The target is nicotine blue oxidoreductase from Eubacteriales.

Target sequence: MMISAIIMASGYSRRMKRDKLFLEYKGETLIQQTIDKVLQCDFSQIILVAREREILQLGRKSGISVVENKNADRGMSESIKLGVAYADDCDGYMFFTVDQPLLNTSIIHKLLQFFWQDKTYIVVPHYEGRRGSPVIFPKKFKQELMALEGDVGGKVIINKYLDEARFVEIDDEKSLFDVDTQEDYEKILQAGGIGYDV

Starting minibinder sequence: EHPLIREFKAKFAKAKTAREYRRVLRELKEKIKAIPDPKEKFELELFQSDAKAQYYRRFGGPNNNSSSPFGGSSSSDNQ

All structures and binding effects described here, however believable, are computed rather than measured.

What does Ser67→Pro do at a binder loop position with no lasting hold on the target? The mutation is predicted to be tolerated, and the starting design remains the current lead. Proline finds no steady partner either, which may be why little changes.

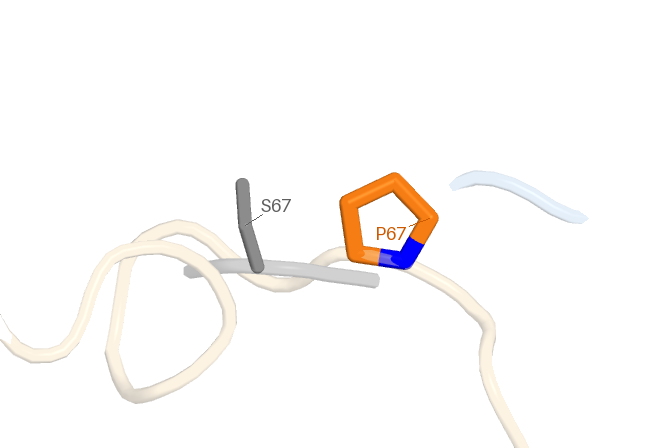
Ser67→Pro, with the old side chain gray and the new one orange; target residues, blue in other close-ups, are too distant to be drawn. These views use one predicted model apiece and draw its polar contacts as dashes; the text goes by what most predictions agree on, which may be fewer bonds.

How does Ser75→Pro fare, where the binder's loop serine only grazes target Arg15? The variant is level with the current lead by the score and is not kept. The pose shifts and proline lies against target Phe177 and Lys187, but binder Asp77 loses its hydrogen bond to the backbone of target Arg14, perhaps offsetting the gain.

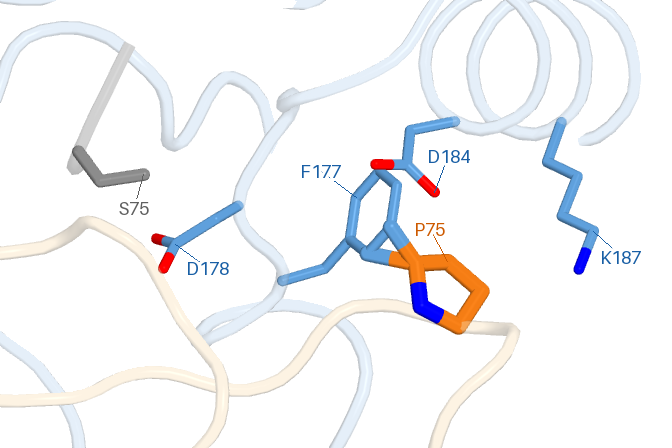
Ser75→Pro near target Phe177 and Lys187, with the old binder overlaid on the new pose.

What about Ser74→Pro next door, where serine brushes target Met76? The calculation has no real preference, so the current lead stands. Proline meets target Arg130, while binder Arg57 and Asp77 lose hydrogen bonds to the target backbone.

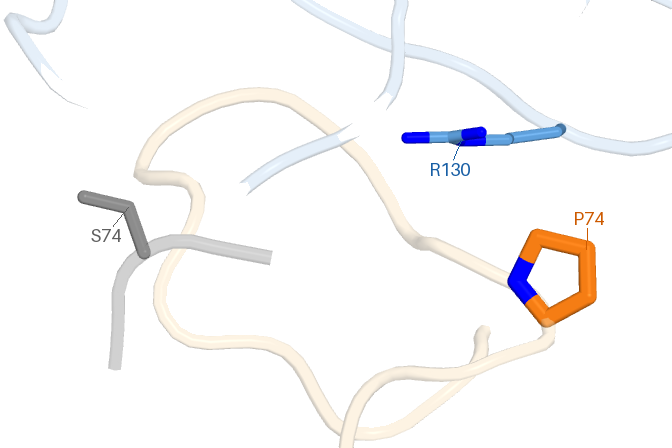
Ser74→Pro beside target Arg130, with the old binder overlaid on the new pose.

What follows from Phe70→Asn, which removes a loop ring nestled among target Met8, Ile80, Phe95, Val135, Phe137 and Gly154? It is predicted to be tolerated, though it is not adopted. Asparagine makes no stable contact, the pose moves, and binder Asp50 gains a salt bridge to target Arg166. The contacts do not explain why leaving such a hydrophobic site costs so little.

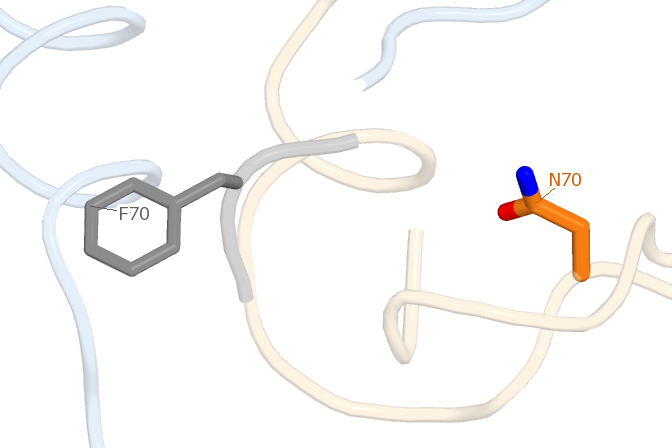
Phe70→Asn, with the old binder overlaid on the new pose and no target residue near enough to draw.

How does the binder's third helix respond to Tyr56→Phe, given that the tyrosine hydrogen-bonds to target His126 and rests on Leu162 and Phe167? The modelled interface improves greatly, and this variant becomes the current lead. In a shifted pose, the ring keeps target Leu162 and Phe167 and adds Gly129 and Arg131. Binder Lys29 and Asp50 gain salt bridges to target Asp171 and Arg166, respectively, while binder Lys52 loses its bridge to target Glu169. Shedding the hydroxyl probably lets the ring settle more snugly.

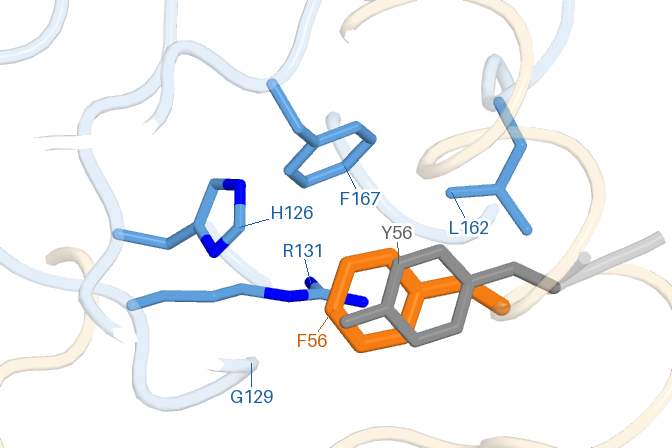
Tyr56→Phe among target His126, Gly129, Arg131, Leu162 and Phe167.

What does Ser74→Pro do in this new background, where serine lightly touches target Arg130? Again the result is about even by the score, and serine stays. Proline has no persistent contact here, suggesting a peripheral position.

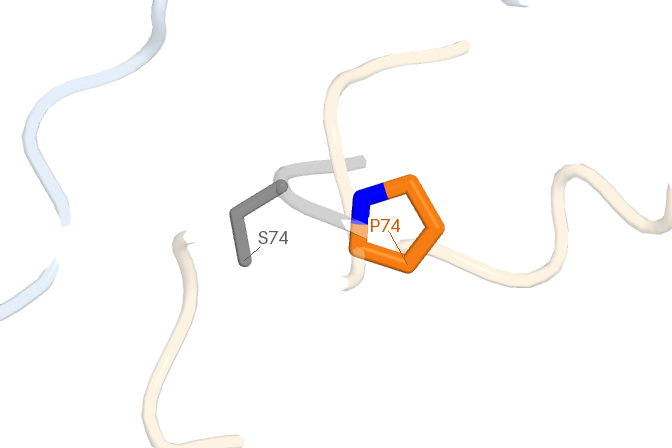
Ser74→Pro, with no target residue close enough to show.

How is Ser49→Val received in the third helix, where serine sits against target Arg166 and Phe167? This variant is expected to be a much weaker binder and is dropped. Valine contacts target Phe114, Arg166 and Val168, but binder Ala53 parts from target Phe167, and binder Phe56 from target Gly129. The larger, branched side chain may keep the helix from seating closely.

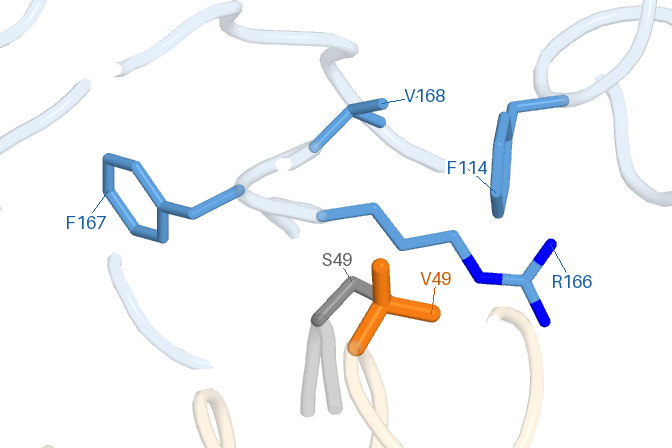
Ser49→Val with target Phe114, Arg166, Phe167 and Val168.

And Ala53→Val, a helical turn away, where alanine touches target Phe167? The modelled interface holds steady, leaving the current lead in place. Valine reaches target Leu162 as well as Phe167, while the Lys29 bridge to target Asp171 and the Asp50 bridge to target Arg166 disappear. There seems to be room for modest bulk, without net benefit.

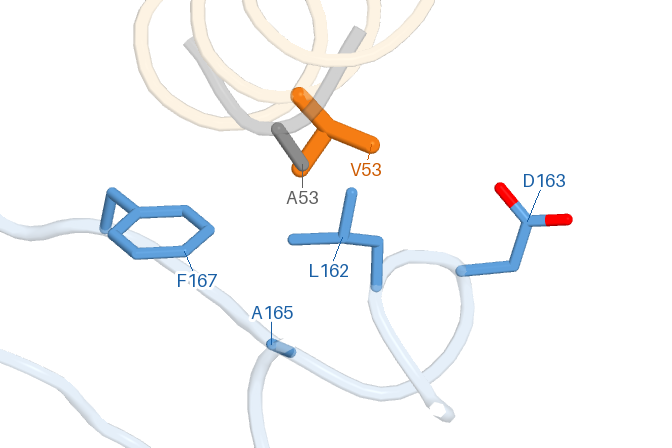
Ala53→Val with target Leu162, Asp163, Ala165 and Phe167.

What happens with Phe56→Asp, which puts a charge where the ring meets target Gly129, Arg131, Leu162 and Phe167? The calculation strongly disfavors it, and phenylalanine is retained. The pose shifts and aspartate forms a salt bridge with target Arg131, but the ring's packing is gone. An ion pair apparently cannot replace nonpolar coverage of this patch.

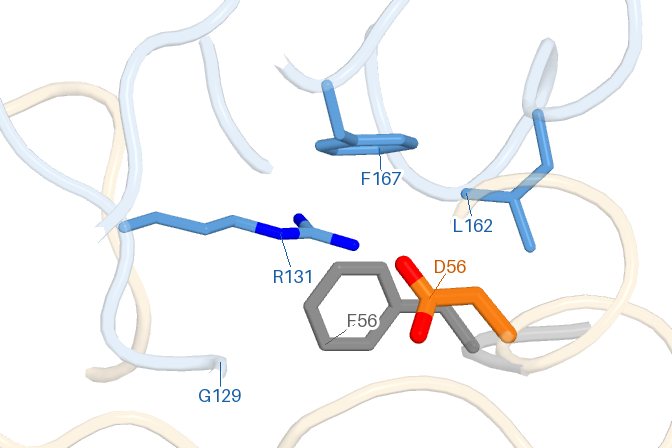
Phe56→Asp facing target Gly129, Arg131, Leu162 and Phe167.

What comes of Lys52→Tyr, where the third-helix lysine lies along target His126 and Phe167? The mutation is predicted to be advantageous and joins Phe56 in the current lead. Tyrosine keeps both neighbours, extends to target Glu128 and Gly129, and hydrogen-bonds to Glu169. Binder Ser49 also gains a hydrogen bond to the backbone of target Phe167. A broad ring with a polar tip likely suits this mixed surface, outweighing lost salt bridges to target Asp171 and Arg166.

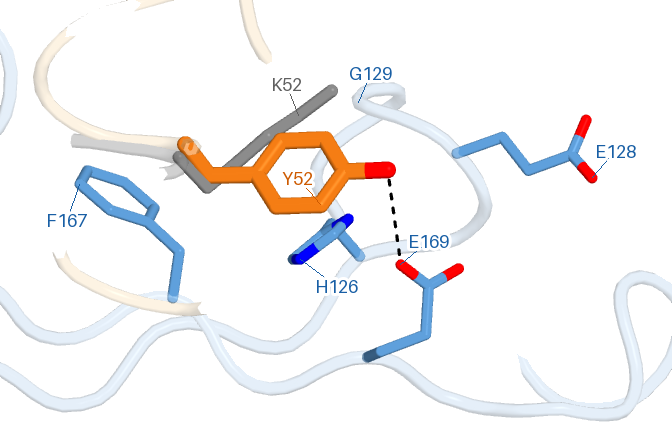
Lys52→Tyr among target His126, Glu128, Gly129, Phe167 and Glu169.

How does Phe56→Trp compare, enlarging the ring that contacts target Gly129, Arg131, Leu162 and Phe167? It is inferior by the score and is set aside. Tryptophan touches the same residues, but binder Tyr52 loses contact with target Phe167, so the larger ring may crowd its neighbour.

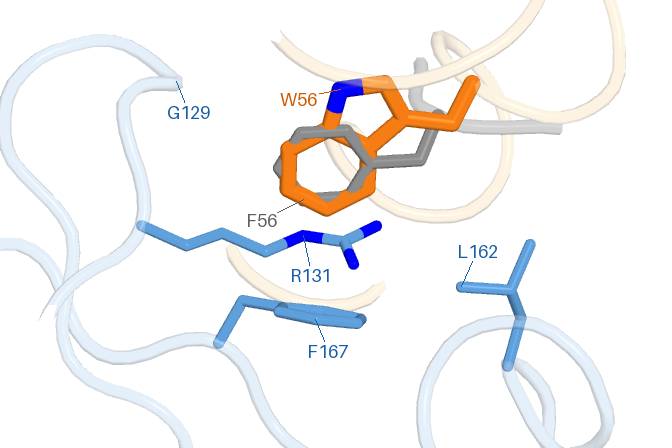
Phe56→Trp against target Gly129, Arg131, Leu162 and Phe167.

What is the effect of Glu45→Ile, where the third-helix glutamate pairs with target Lys110 and leans on Phe114? It is predicted to be tolerated but is not carried forward. Isoleucine keeps the Phe114 contact and gives up the salt bridge. Small gains elsewhere, including a hydrogen bond from binder Gln48 to target Glu169, may compensate.

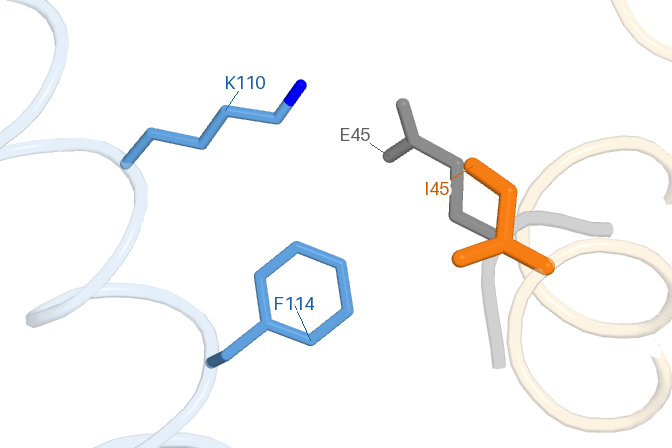
Glu45→Ile beside target Lys110 and Phe114.

What of Lys29→Asn in the second helix, where lysine forms salt bridges with target Glu128 and Glu169? Predicted binding is much the same, and the current lead is unchanged. Asparagine still touches Glu169 and hydrogen-bonds to target Asp171, so a neutral polar group appears adequate at this acidic patch.

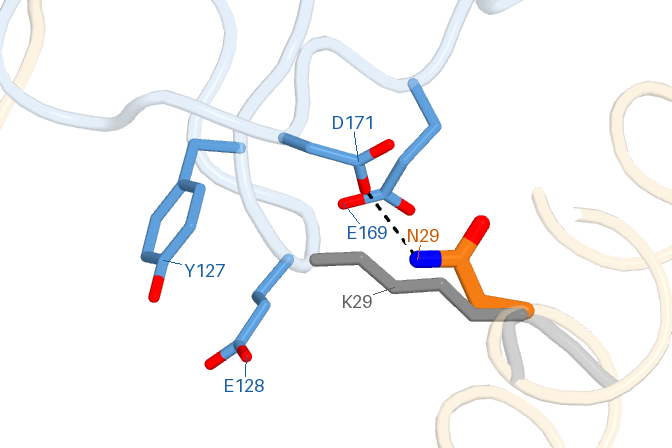
Lys29→Asn with target Tyr127, Glu128, Glu169 and Asp171.

How does Asp77→Ile turn out, when this loop aspartate has no regular target partner in the current lead? The calculation neither favors nor disfavors it, and aspartate stays. Isoleucine also remains unengaged, presumably finding no nonpolar surface to cover.

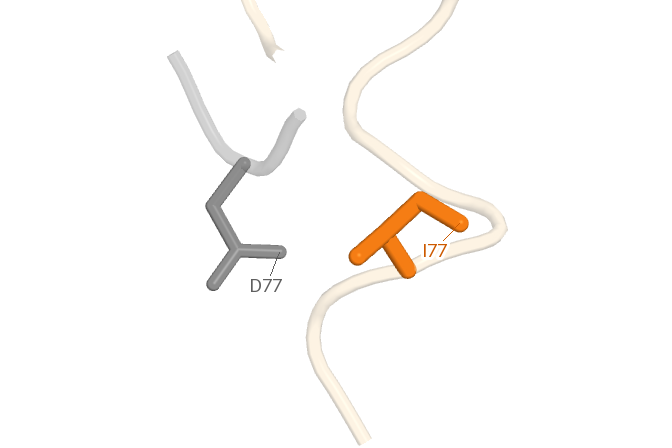
Asp77→Ile, with the old binder overlaid on the new pose and no target residue in drawing range.

What does Phe42→Met do where the third helix presents a ring to target Gln113, Phe114 and Gln117? The variant is comparable by the score and is not taken up. Methionine retains Phe114 and Gln117 but not Gln113, suggesting that a flexible hydrophobic chain can stand in for the ring.

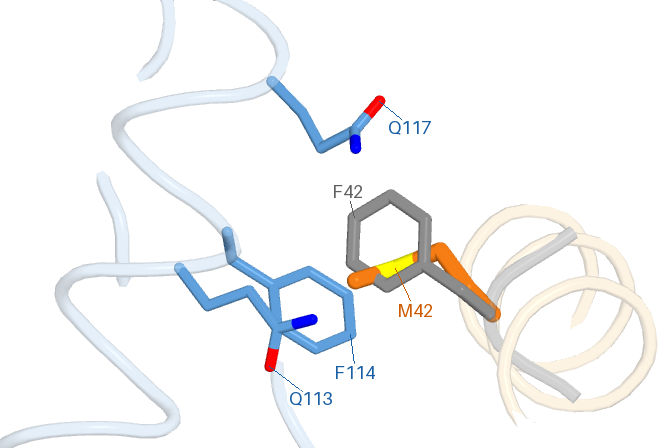
Phe42→Met with target Gln113, Phe114 and Gln117.

How does Arg57→Ile play out, given that this third-helix arginine touches target Leu162 and forms a salt bridge with Asp163? The modelled interface neither improves nor deteriorates appreciably, so arginine remains. Isoleucine rests against both residues without the ion pair, which implies that the charge is dispensable.

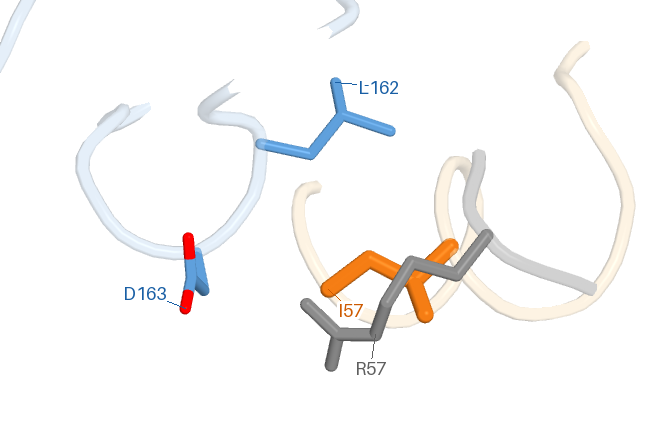
Arg57→Ile next to target Leu162 and Asp163.

What results from Pro69→Gln, where the loop proline contacts target Met8, Met76 and Thr97 and makes backbone hydrogen bonds with Gly154 and Lys155? The variant is expected to bind about as well as the current lead, which it does not replace. Glutamine only skims target Arg130 and Lys155. In the altered pose, binder Gln79 makes backbone hydrogen bonds with target Ala9 and Ser10, so the loop may have alternative resting places.

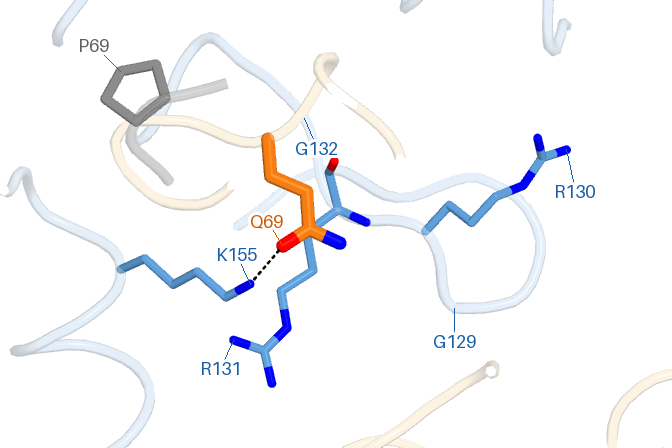
Pro69→Gln near target Arg130 and Lys155, with the old binder overlaid on the new pose.

How does Lys29→Arg fare, keeping the charge that pairs with target Glu128 and Glu169? It is predicted to be tolerated, with no clear advantage, and lysine is kept. Arginine forms the same salt bridges, which probably accounts for the similar result.

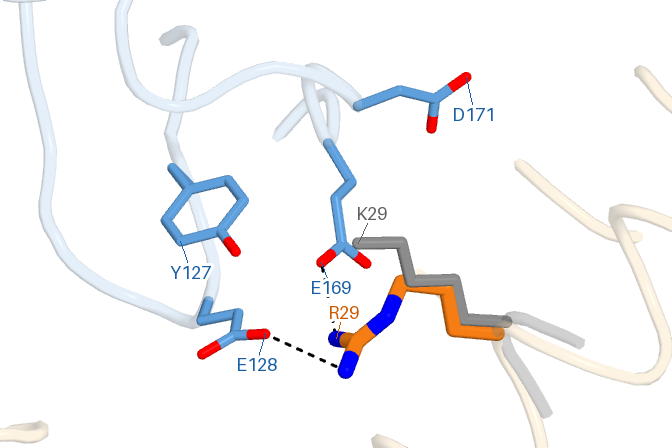
Lys29→Arg with target Tyr127, Glu128, Glu169 and Asp171.

The best design overall carries Lys52→Tyr/Tyr56→Phe. It is expected to be a much stronger binder than the starting design, and its interface is predicted with confidence.

Final sequence: EHPLIREFKAKFAKAKTAREYRRVLRELKEKIKAIPDPKEKFELELFQSDAYAQYFRRFGGPNNNSSSPFGGSSSSDNQ

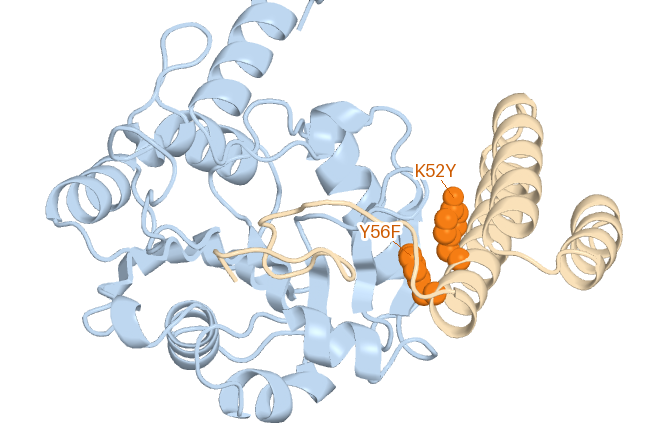
The whole final complex, with the target pale blue, the binder pale orange, and binder Tyr52 and Phe56 as orange spheres.

The predictions favor a binder whose third helix lies closely over target Phe167 and its neighbours. At binder position 56 they prefer phenylalanine, covering target Gly129, Arg131, Leu162 and Phe167; tryptophan is disfavored, and tyrosine and aspartate strongly so. At position 52 they prefer tyrosine to lysine, with the ring against target His126 and Phe167 and a hydrogen bond to Glu169. At position 49 they favor the small serine, and valine is to be avoided, although it is accepted at position 53.

Around this core the calculation is more permissive. Binder position 42 takes phenylalanine or methionine, position 29 takes lysine, arginine or asparagine, and the salt bridges from positions 45 and 57 can each be given up. No mutation tried in the binder's C-terminal loop makes a clear difference, even at the well-embedded Pro69 and Phe70, so the predicted gains lie in fitting aromatic rings at positions 52 and 56 without crowding the helix.